The target is the L-asparaginase N-terminal domain-containing protein from Wolinella succinogenes.

Target sequence: MITVINTGGTFNKIYDKVKGELVIYPNCDVIEEVIAKSFYNNIDLRVTGLIYKDSLYMNDEDRAELLKKLELVQTRDVVVVHGTDTMDVSAEYIRTHAPHIAASKRIIFTGAMKPYTIEPAEATSNLTLAIGFLLYAEPKSGIYVAMNGVLGEAEKIVKDRTSGKFIFA

Starting minibinder sequence: GEERARRLLAAIEAAIASGDLDAVPELRKRKKEFHKEARKFIESIEDAEDRERHEAAADEFFLRVDLLLFEFEEAARGRERRRQQ

In silico complex, binder last:
Amino acid sequence: MITVINTGGTFNKIYDKVKGELVIYPNCDVIEEVIAKSFYNNIDLRVTGLIYKDSLYMNDEDRAELLKKLELVQTRDVVVVHGTDTMDVSAEYIRTHAPHIAASKRIIFTGAMKPYTIEPAEATSNLTLAIGFLLYAEPKSGIYVAMNGVLGEAEKIVKDRTSGKFIFA
Amino acid sequence: GEERARRLLAAIEAAIASGDLDAVPELRKRKKEFHKEARKFIESIEDAEDRERHEAAADEFFLRVDLLLFEFEEAARGRERRRQQ
């Protein structure tokens, strides 16, 4: 049993015809669509959401809310769908403020640099990589990142500010 | 119409090519105003098939523009964070 926590990010952006721009709605509709279309509901997943922001606009109060959510979810295994720019900040926040959660849960961060609704390949691939890691690799408890074929402990992976790519640091 | 769309896209591409992030707020304002006028025009079209065609073209254009501006801002902010380390 895996819980998917949706915090927003580009993964979730949808074009809003009224505003003429890409927006993050306060729901999990994009995540549910990926699950339905890509897994045909063959994997038992629980989906919940909060924050619903581009990660550049997340603050410590948002990260505290994410931490509270992580304490409340009953599953050991958690995927966090998160904006890519401060994914490392959120992972570090959990490690430093709640080491007991990092020690008892298997938490993997993922996201996308392009919206699923515009180009589904990246978002689908990243979510699948994260889920597959938890299901089949049997990792030890900790905090991980799965992005664009790169996977490992969150503290060893960074988004390179020059290239925009996720790399081992 | 089409000439206004072309000029806006050209201005965005020029700002990206020159790295002029300071132009982005004005470009977003121009996009928002143009979008509002385009919606008003499209809503005035009586033929449903014609209205849908114009709406699809507008959606494609404004999505393209929003993605260009978004990607430009992301790249510039990444470089700024590096310089502040």
């Amino acid at each position: 049993m895996i819980t998917v926590i949706n915090t927003g990010g580009t993964f979730n952006k949808i074009y809003d015809k009224v505003k003429g721009e890409l927006v993050i709605y306060p729901n999990c509709d994009v995540i549910e669509e990926v699950i339905a279309k890509s897994f045909y509901n063959n994997i038992d997943l629980r989906v919940t959401g909060l924050i619903y922001k581009d990660s550049l606009y997340m603050n410590d109060e948002d990260r505290a809310e994410l931490l509270k959510k992580l304490e409340l979810v009953q599953t050991r295994d958690v995927v966090v769908v998160h904006g890519t720019d401060t994914m490392d900040v959120s992972a570090e926040y959990i490690r430093t403020h709640a080491p007991h959660i990092a020690a008892s849960k298997r938490i993997i961060f993922t996201g996308a640099m392009k919206p699923y609704t515009i180009e589904p390949a990246e978002a689908t691939s990243n979510l699948t990589l994260a889920i597959g890691f938890l299901l089949y690799a049997e990792p030890k408890s900790g905090i991980y990142v799965a992005m664009n074929g790169v996977l490992g402990e969150a503290e060893k992976i960074v988004k390179d500010r020059t290239s925009g790519k996720f790399i081992f640091a | 119409g089409e000439e206004r769309a072309r000029r806006l896209l050209a201005a965005i591409e020029a700002a990206i090519a020159s790295g002029d992030l300071d132009a982005v707020p004005e470009l977003r304002k121009r996009k928002k105003e143009f979008h509002k006028e385009a919606r008003k025009f499209i809503e005035s079209i009586e033929d449903a098939e014609d209205r849908e065609r114009h709406e699809a073209a507008a959606d494609e254009f404004f999505l393209r523009v929003d993605l260009l501006l978004f990607e430009f801002e992301e790249a510039a902010r990444g470089r700024e964070r590096r310089r502040q380390q």

All structures and binding changes described here are computed predictions, not laboratory measurements.

With D59F/E74D/R81Y, all in the binder's third helix, the modelled interaction gets weaker. Phe59 still lies against target Tyr15 and Lys17, but cannot make the aspartate's salt bridge to that lysine. Tyr81 trades a hydrogen bond to the backbone of target Asp85 for packing on target Thr86 and Val89, while Asp74 keeps a negative charge near Asp85. The new packing may not repay the lost polar contacts, and the starting design remains the current lead.

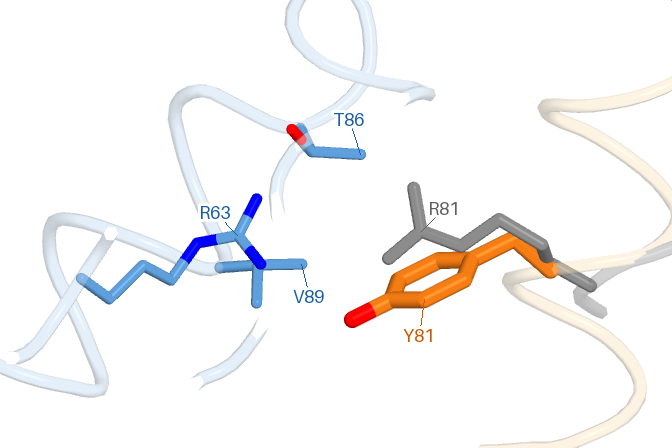
R81Y near target Arg63, Thr86 and Val89, with the old binder laid onto the new pose, the old side chain gray, the new one orange and target residues blue. The close-ups each come from a single predicted structure, whose polar contacts are dashed; the description keeps to bonds found in a majority of the models.

H35Q/D59E/F62L, spanning helices 2 and 3, underperforms badly in silico. In the current lead, His35 hydrogen-bonds to the backbone of target Lys17 and rests on target Lys19 and Gly20, while binder Asp59 and Phe62 both meet target Tyr15. The variant cannot be placed reliably, so its contacts are unknown, though losing two rings may leave less surface to fit this stretch.

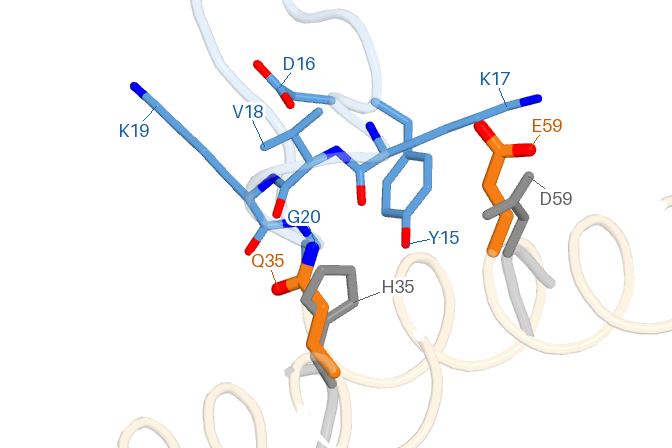
H35Q and D59E laid onto the earlier design's pose, beside target Tyr15 through Gly20.

E55D/D59G/L63N, in helix 3, sends computed binding sharply down. It alters both acids that pair with target Lys17, and puts a polar amide where leucine met target Tyr15, Leu22 and Ile118. Again no dependable pose emerges. Lost charge pairing, lost hydrophobic contact and glycine's tendency to loosen helices could all contribute.

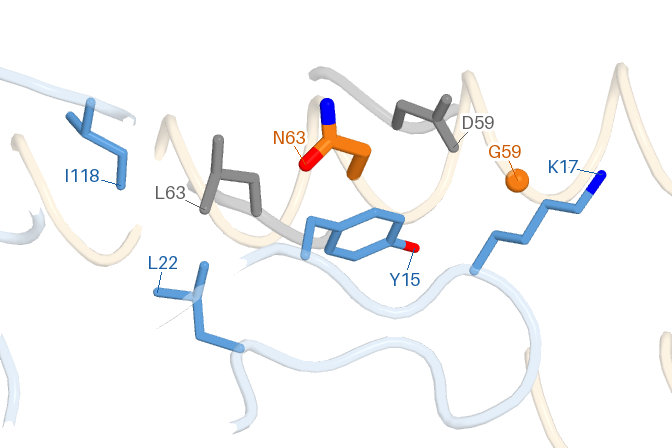
L63N and D59G with target Tyr15, Lys17, Leu22 and Ile118.

The helix 3 variant D66T/R81K/R82A is expected to be a much stronger binder. Asp66 hydrogen-bonded to the backbone of target Leu22, but sat close to another acid, target Glu21. Neutral Thr66 instead bonds to the backbone of target Gly20 and packs against target Tyr15. Nearby, binder Leu67 shifts from target Leu22 to Ile118, and binder Phe70 settles onto Leu22. Lys81 keeps the bond to target Asp85, and Ala82 still touches target Arg161. Relief of the repulsion at position 66 is a plausible explanation, although that edit is not tested alone. This variant becomes the current lead.

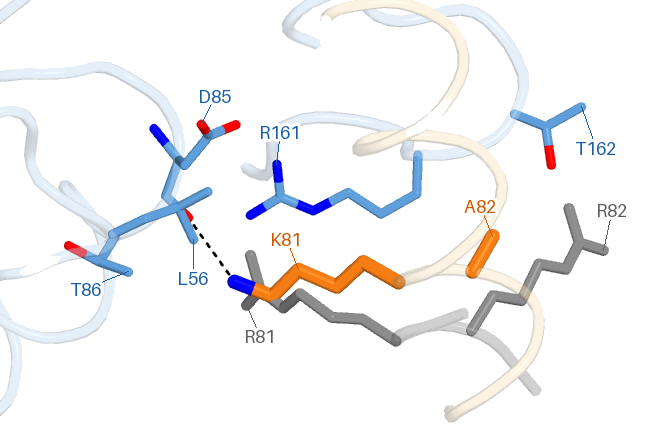
R81K and R82A near target Leu56, Asp85 and Arg161.

F62G/T66Y makes the modelled interaction far weaker. Binder Phe62 only grazed target Tyr15, but glycine there may destabilize helix 3, and tyrosine may be too bulky for the spot where Thr66 approaches the target backbone. Without a trustworthy pose, both ideas remain conjecture.

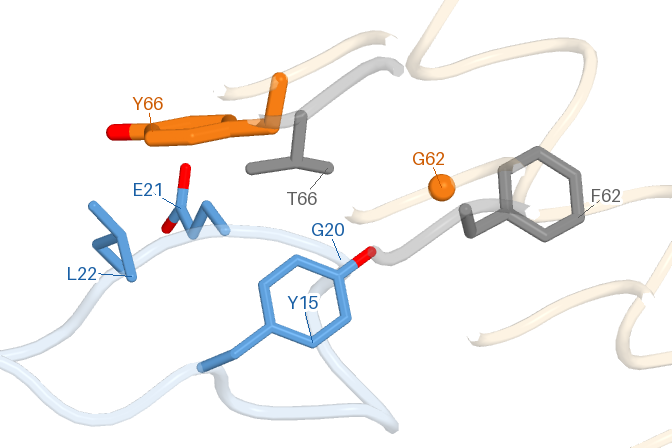
T66Y and F62G with target Tyr15, Gly20, Glu21 and Leu22.

For A58L/T66S/K81R, also in helix 3, computed binding drops steeply. Ser66 keeps the hydrogen bond to target Gly20 but, lacking threonine's methyl group, contacts target Leu22 instead of Tyr15. Arg81 still bonds to target Asp85 and now leans on target Leu56 rather than Arg161. Position 58 makes no persistent contact before or after. The lost Tyr15 packing may matter, but these modest shifts do not readily explain so large a drop.

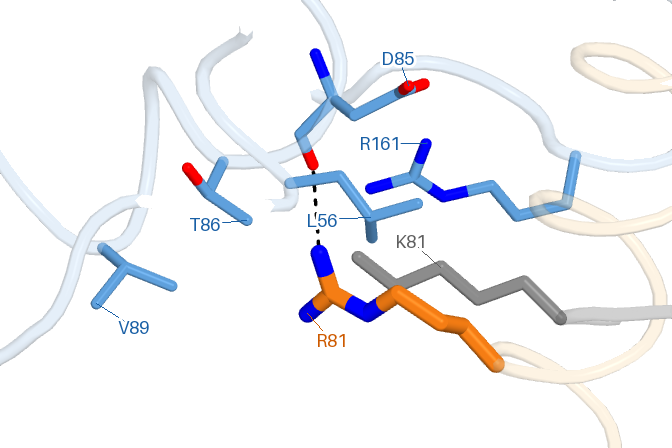
K81R among target Leu56, Asp85, Thr86, Val89 and Arg161.

E74Q/G78N, toward the end of helix 3, outperforms the current lead in silico. Glu74 held a negative charge near target Asp54 and Asp85, and glutamine removes it without making a steady contact of its own. Where Gly78 hardly reached target Arg161, Asn78 lies against it and forms a hydrogen bond. Reduced repulsion, the new bond or both could account for the gain, and both edits are carried forward.

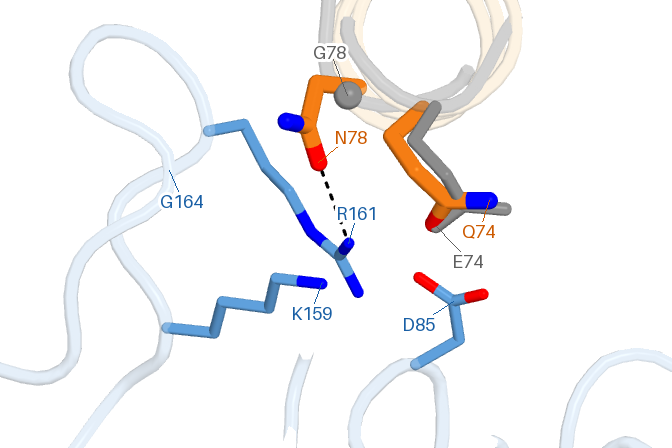
G78N and E74Q with target Asp85, Lys159, Arg161 and Gly164.

R39L/F70A is expected to be a weaker binder than this new lead. On helix 2, Leu39 preserves the arginine's contact with target Val18. On helix 3, Phe70 covered target Thr10 and Leu22, whereas alanine scarcely reaches Leu22, and binder Leu67 loses that residue too. Thinner hydrophobic packing seems the likeliest cause, despite a new hydrogen bond from binder Gln74 to target Asp85.

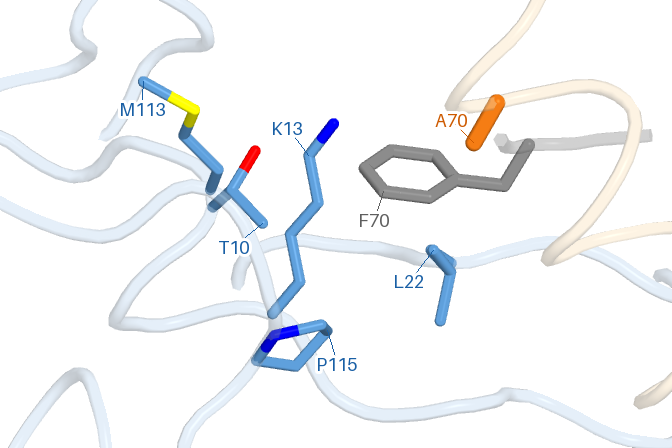
F70A with target Thr10, Lys13, Leu22, Met113 and Pro115.

With R39Y/D59T/F62M, computed binding goes down. Tyr39 still rests on target Val18, and Met62 brushes target Tyr15 as lightly as phenylalanine did. The clearer change is at position 59, where uncharged threonine gives up the salt bridge and most of the contact with target Lys17. Binder Thr66 also loses its bond to target Gly20, so either polar loss could be responsible.

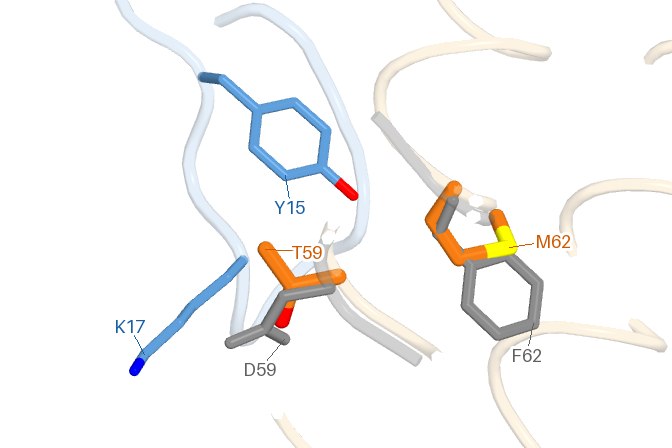
D59T and F62M beside target Tyr15 and Lys17.

R39M/R77H/N78A weakens the modelled interaction. In the current lead, Arg77 forms salt bridges with target Asp54 and Asp85; histidine, shorter and mostly neutral, retains only the packing on target Leu56. Ala78 cannot hydrogen-bond to target Arg161 as asparagine did, and Met39 leaves target Val18. Each edit gives something up, so the cost cannot be assigned to one.

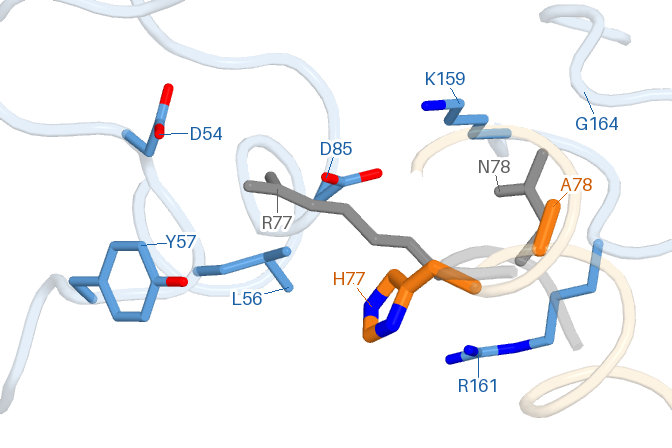
R77H and N78A near target Asp54, Leu56, Asp85 and Arg161.

The helix 3 variant L67F/F70Y/A82H underperforms in silico. Tyr70 keeps the ring's packing and adds hydrogen bonds to target Thr10 and Lys13, and His82 makes fuller contact with target Arg161. Phe67 stays on target Ile118 but exchanges target Leu22 for Lys114. The contacts alone do not explain the decline. Perhaps burying a hydroxyl costs more than its bonds return, or leucine simply fits better at position 67.

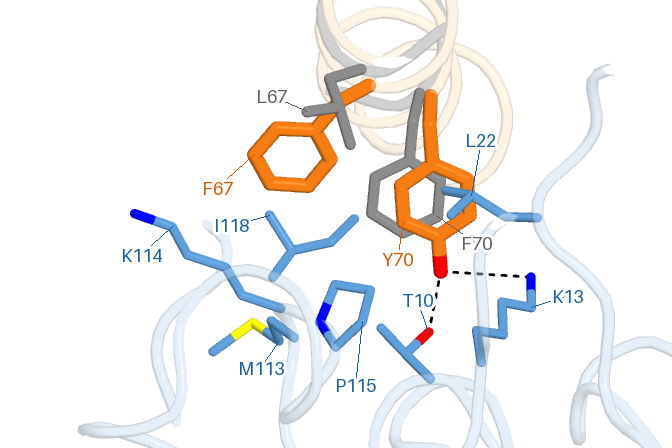
F70Y and L67F with target Thr10, Lys13, Leu22, Lys114 and Ile118.

H35F/R77Q/K81P lowers computed binding. Phe35 lies along target Val18, Lys19 and Gly20, but its ring cannot make histidine's hydrogen bonds to the backbone of target Lys17 and Gly20. Gln77 loses the salt bridges to the target's aspartates, and binder Asn78 switches from target Arg161 to Lys159. Pro81 makes only glancing contact with Arg161 and may distort the end of helix 3. Both ends of the interface probably suffer.

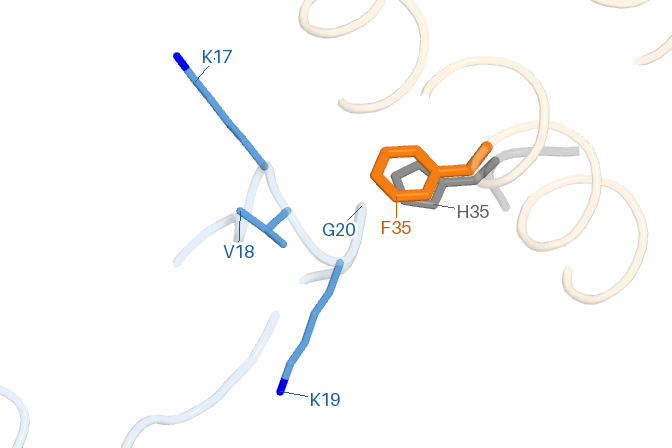
H35F against target Lys17, Val18, Lys19 and Gly20.

D59G/N78H/K81H is expected to be a much weaker binder. Gly59 abandons target Lys17, and His78 bonds to target Lys159 in place of Arg161. His81 stays against Arg161 without lysine's like charge, but any benefit is outweighed. Every variant replacing binder Asp59 has fared worse, which suggests that its length and charge suit the site, although other edits always accompany the change.

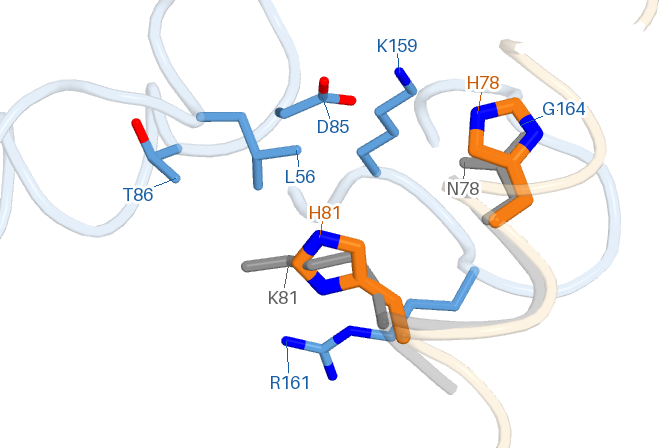
N78H and K81H near target Asp85, Lys159 and Arg161.

With K31R/F62M/L63V, the modelled interaction gets much weaker. Arg31, on helix 2, keeps lysine's bond to the backbone of target Gly20. Met62 and Val63 both pack against target Tyr15, but Leu63's backbone hydrogen bond with that residue disappears. Further along the binder, Thr66, Leu67 and Arg77 lose their links to target Gly20, Leu22 and Asp54, respectively. Valine is β-branched and less suited to helices, so helix 3 may sit differently, at a cost that a new salt bridge from binder Glu55 to target Lys17 does not cover.

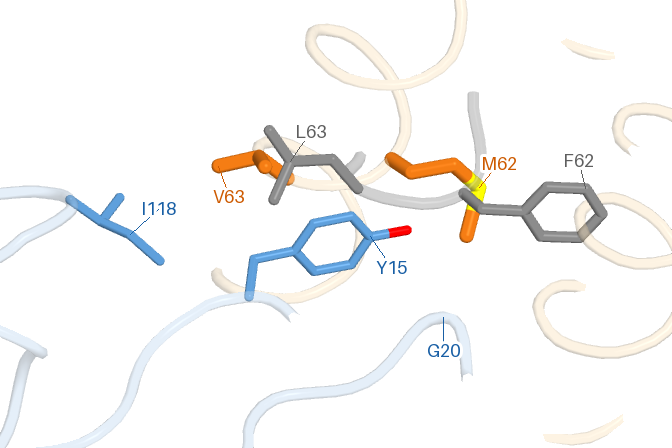
L63V and F62M with target Tyr15, Gly20 and Ile118.

K31L/R39M, confined to helix 2, underperforms the current lead in silico. Leucine has no side-chain donor to replace Lys31's bond to the backbone of target Gly20, and binder Thr66 loses its bond there as well. Met39 slips off target Val18 and only skims Lys17. This exposed stretch of backbone appears to prefer polar partners to hydrophobic ones.

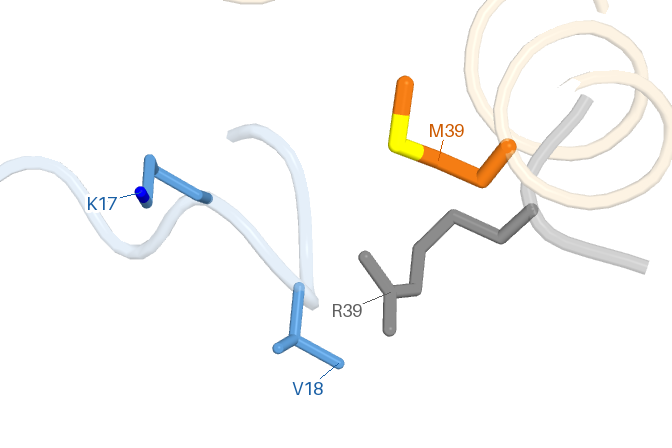
R39M beside target Lys17 and Val18.

The best design overall combines D66T/R81K/R82A with E74Q/G78N. It is predicted to bind far more strongly than the starting design, and its interface is modelled with confidence.

Final sequence: GEERARRLLAAIEAAIASGDLDAVPELRKRKKEFHKEARKFIESIEDAEDRERHEAAADEFFLRVTLLLFEFEQAARNREKARQQ

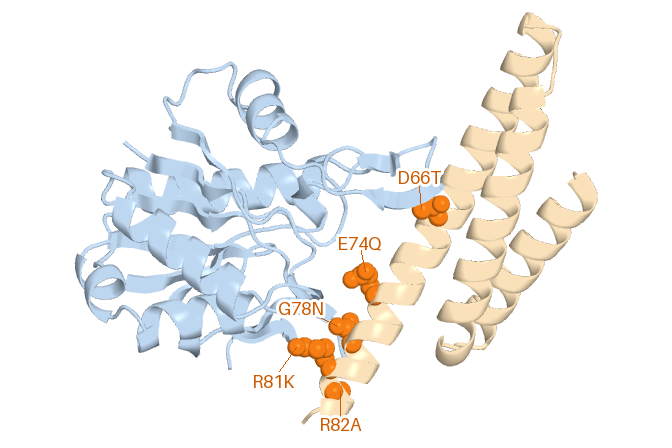
The final complex, with the target pale blue, the binder pale orange and side chains that differ from the start as orange spheres.

The predictions favor a binder that meets the target's Tyr15 to Leu22 segment with well-placed polar groups: Lys31, His35 and Thr66 for its backbone, Asp59 for target Lys17 and Lys32 for target Glu21. Around these, binder Arg39 rests on target Val18, and hydrophobic Leu63, Leu67 and Phe70 cover target Tyr15, Leu22, Ile118 and Thr10. At the other end, they favor arginine at binder position 77 for target Asp54 and Asp85, and a neutral hydrogen-bonding side chain such as asparagine at 78 for target Arg161.

Because the edits come in groups, these preferences are inferences. They argue against acids at binder positions 66 and 74, which face the target's own acids, against introducing glycine or proline into helix 3, against shrinking the hydrophobic side chains at 63 and 70, and against trading a salt bridge or backbone hydrogen bond for bulk alone.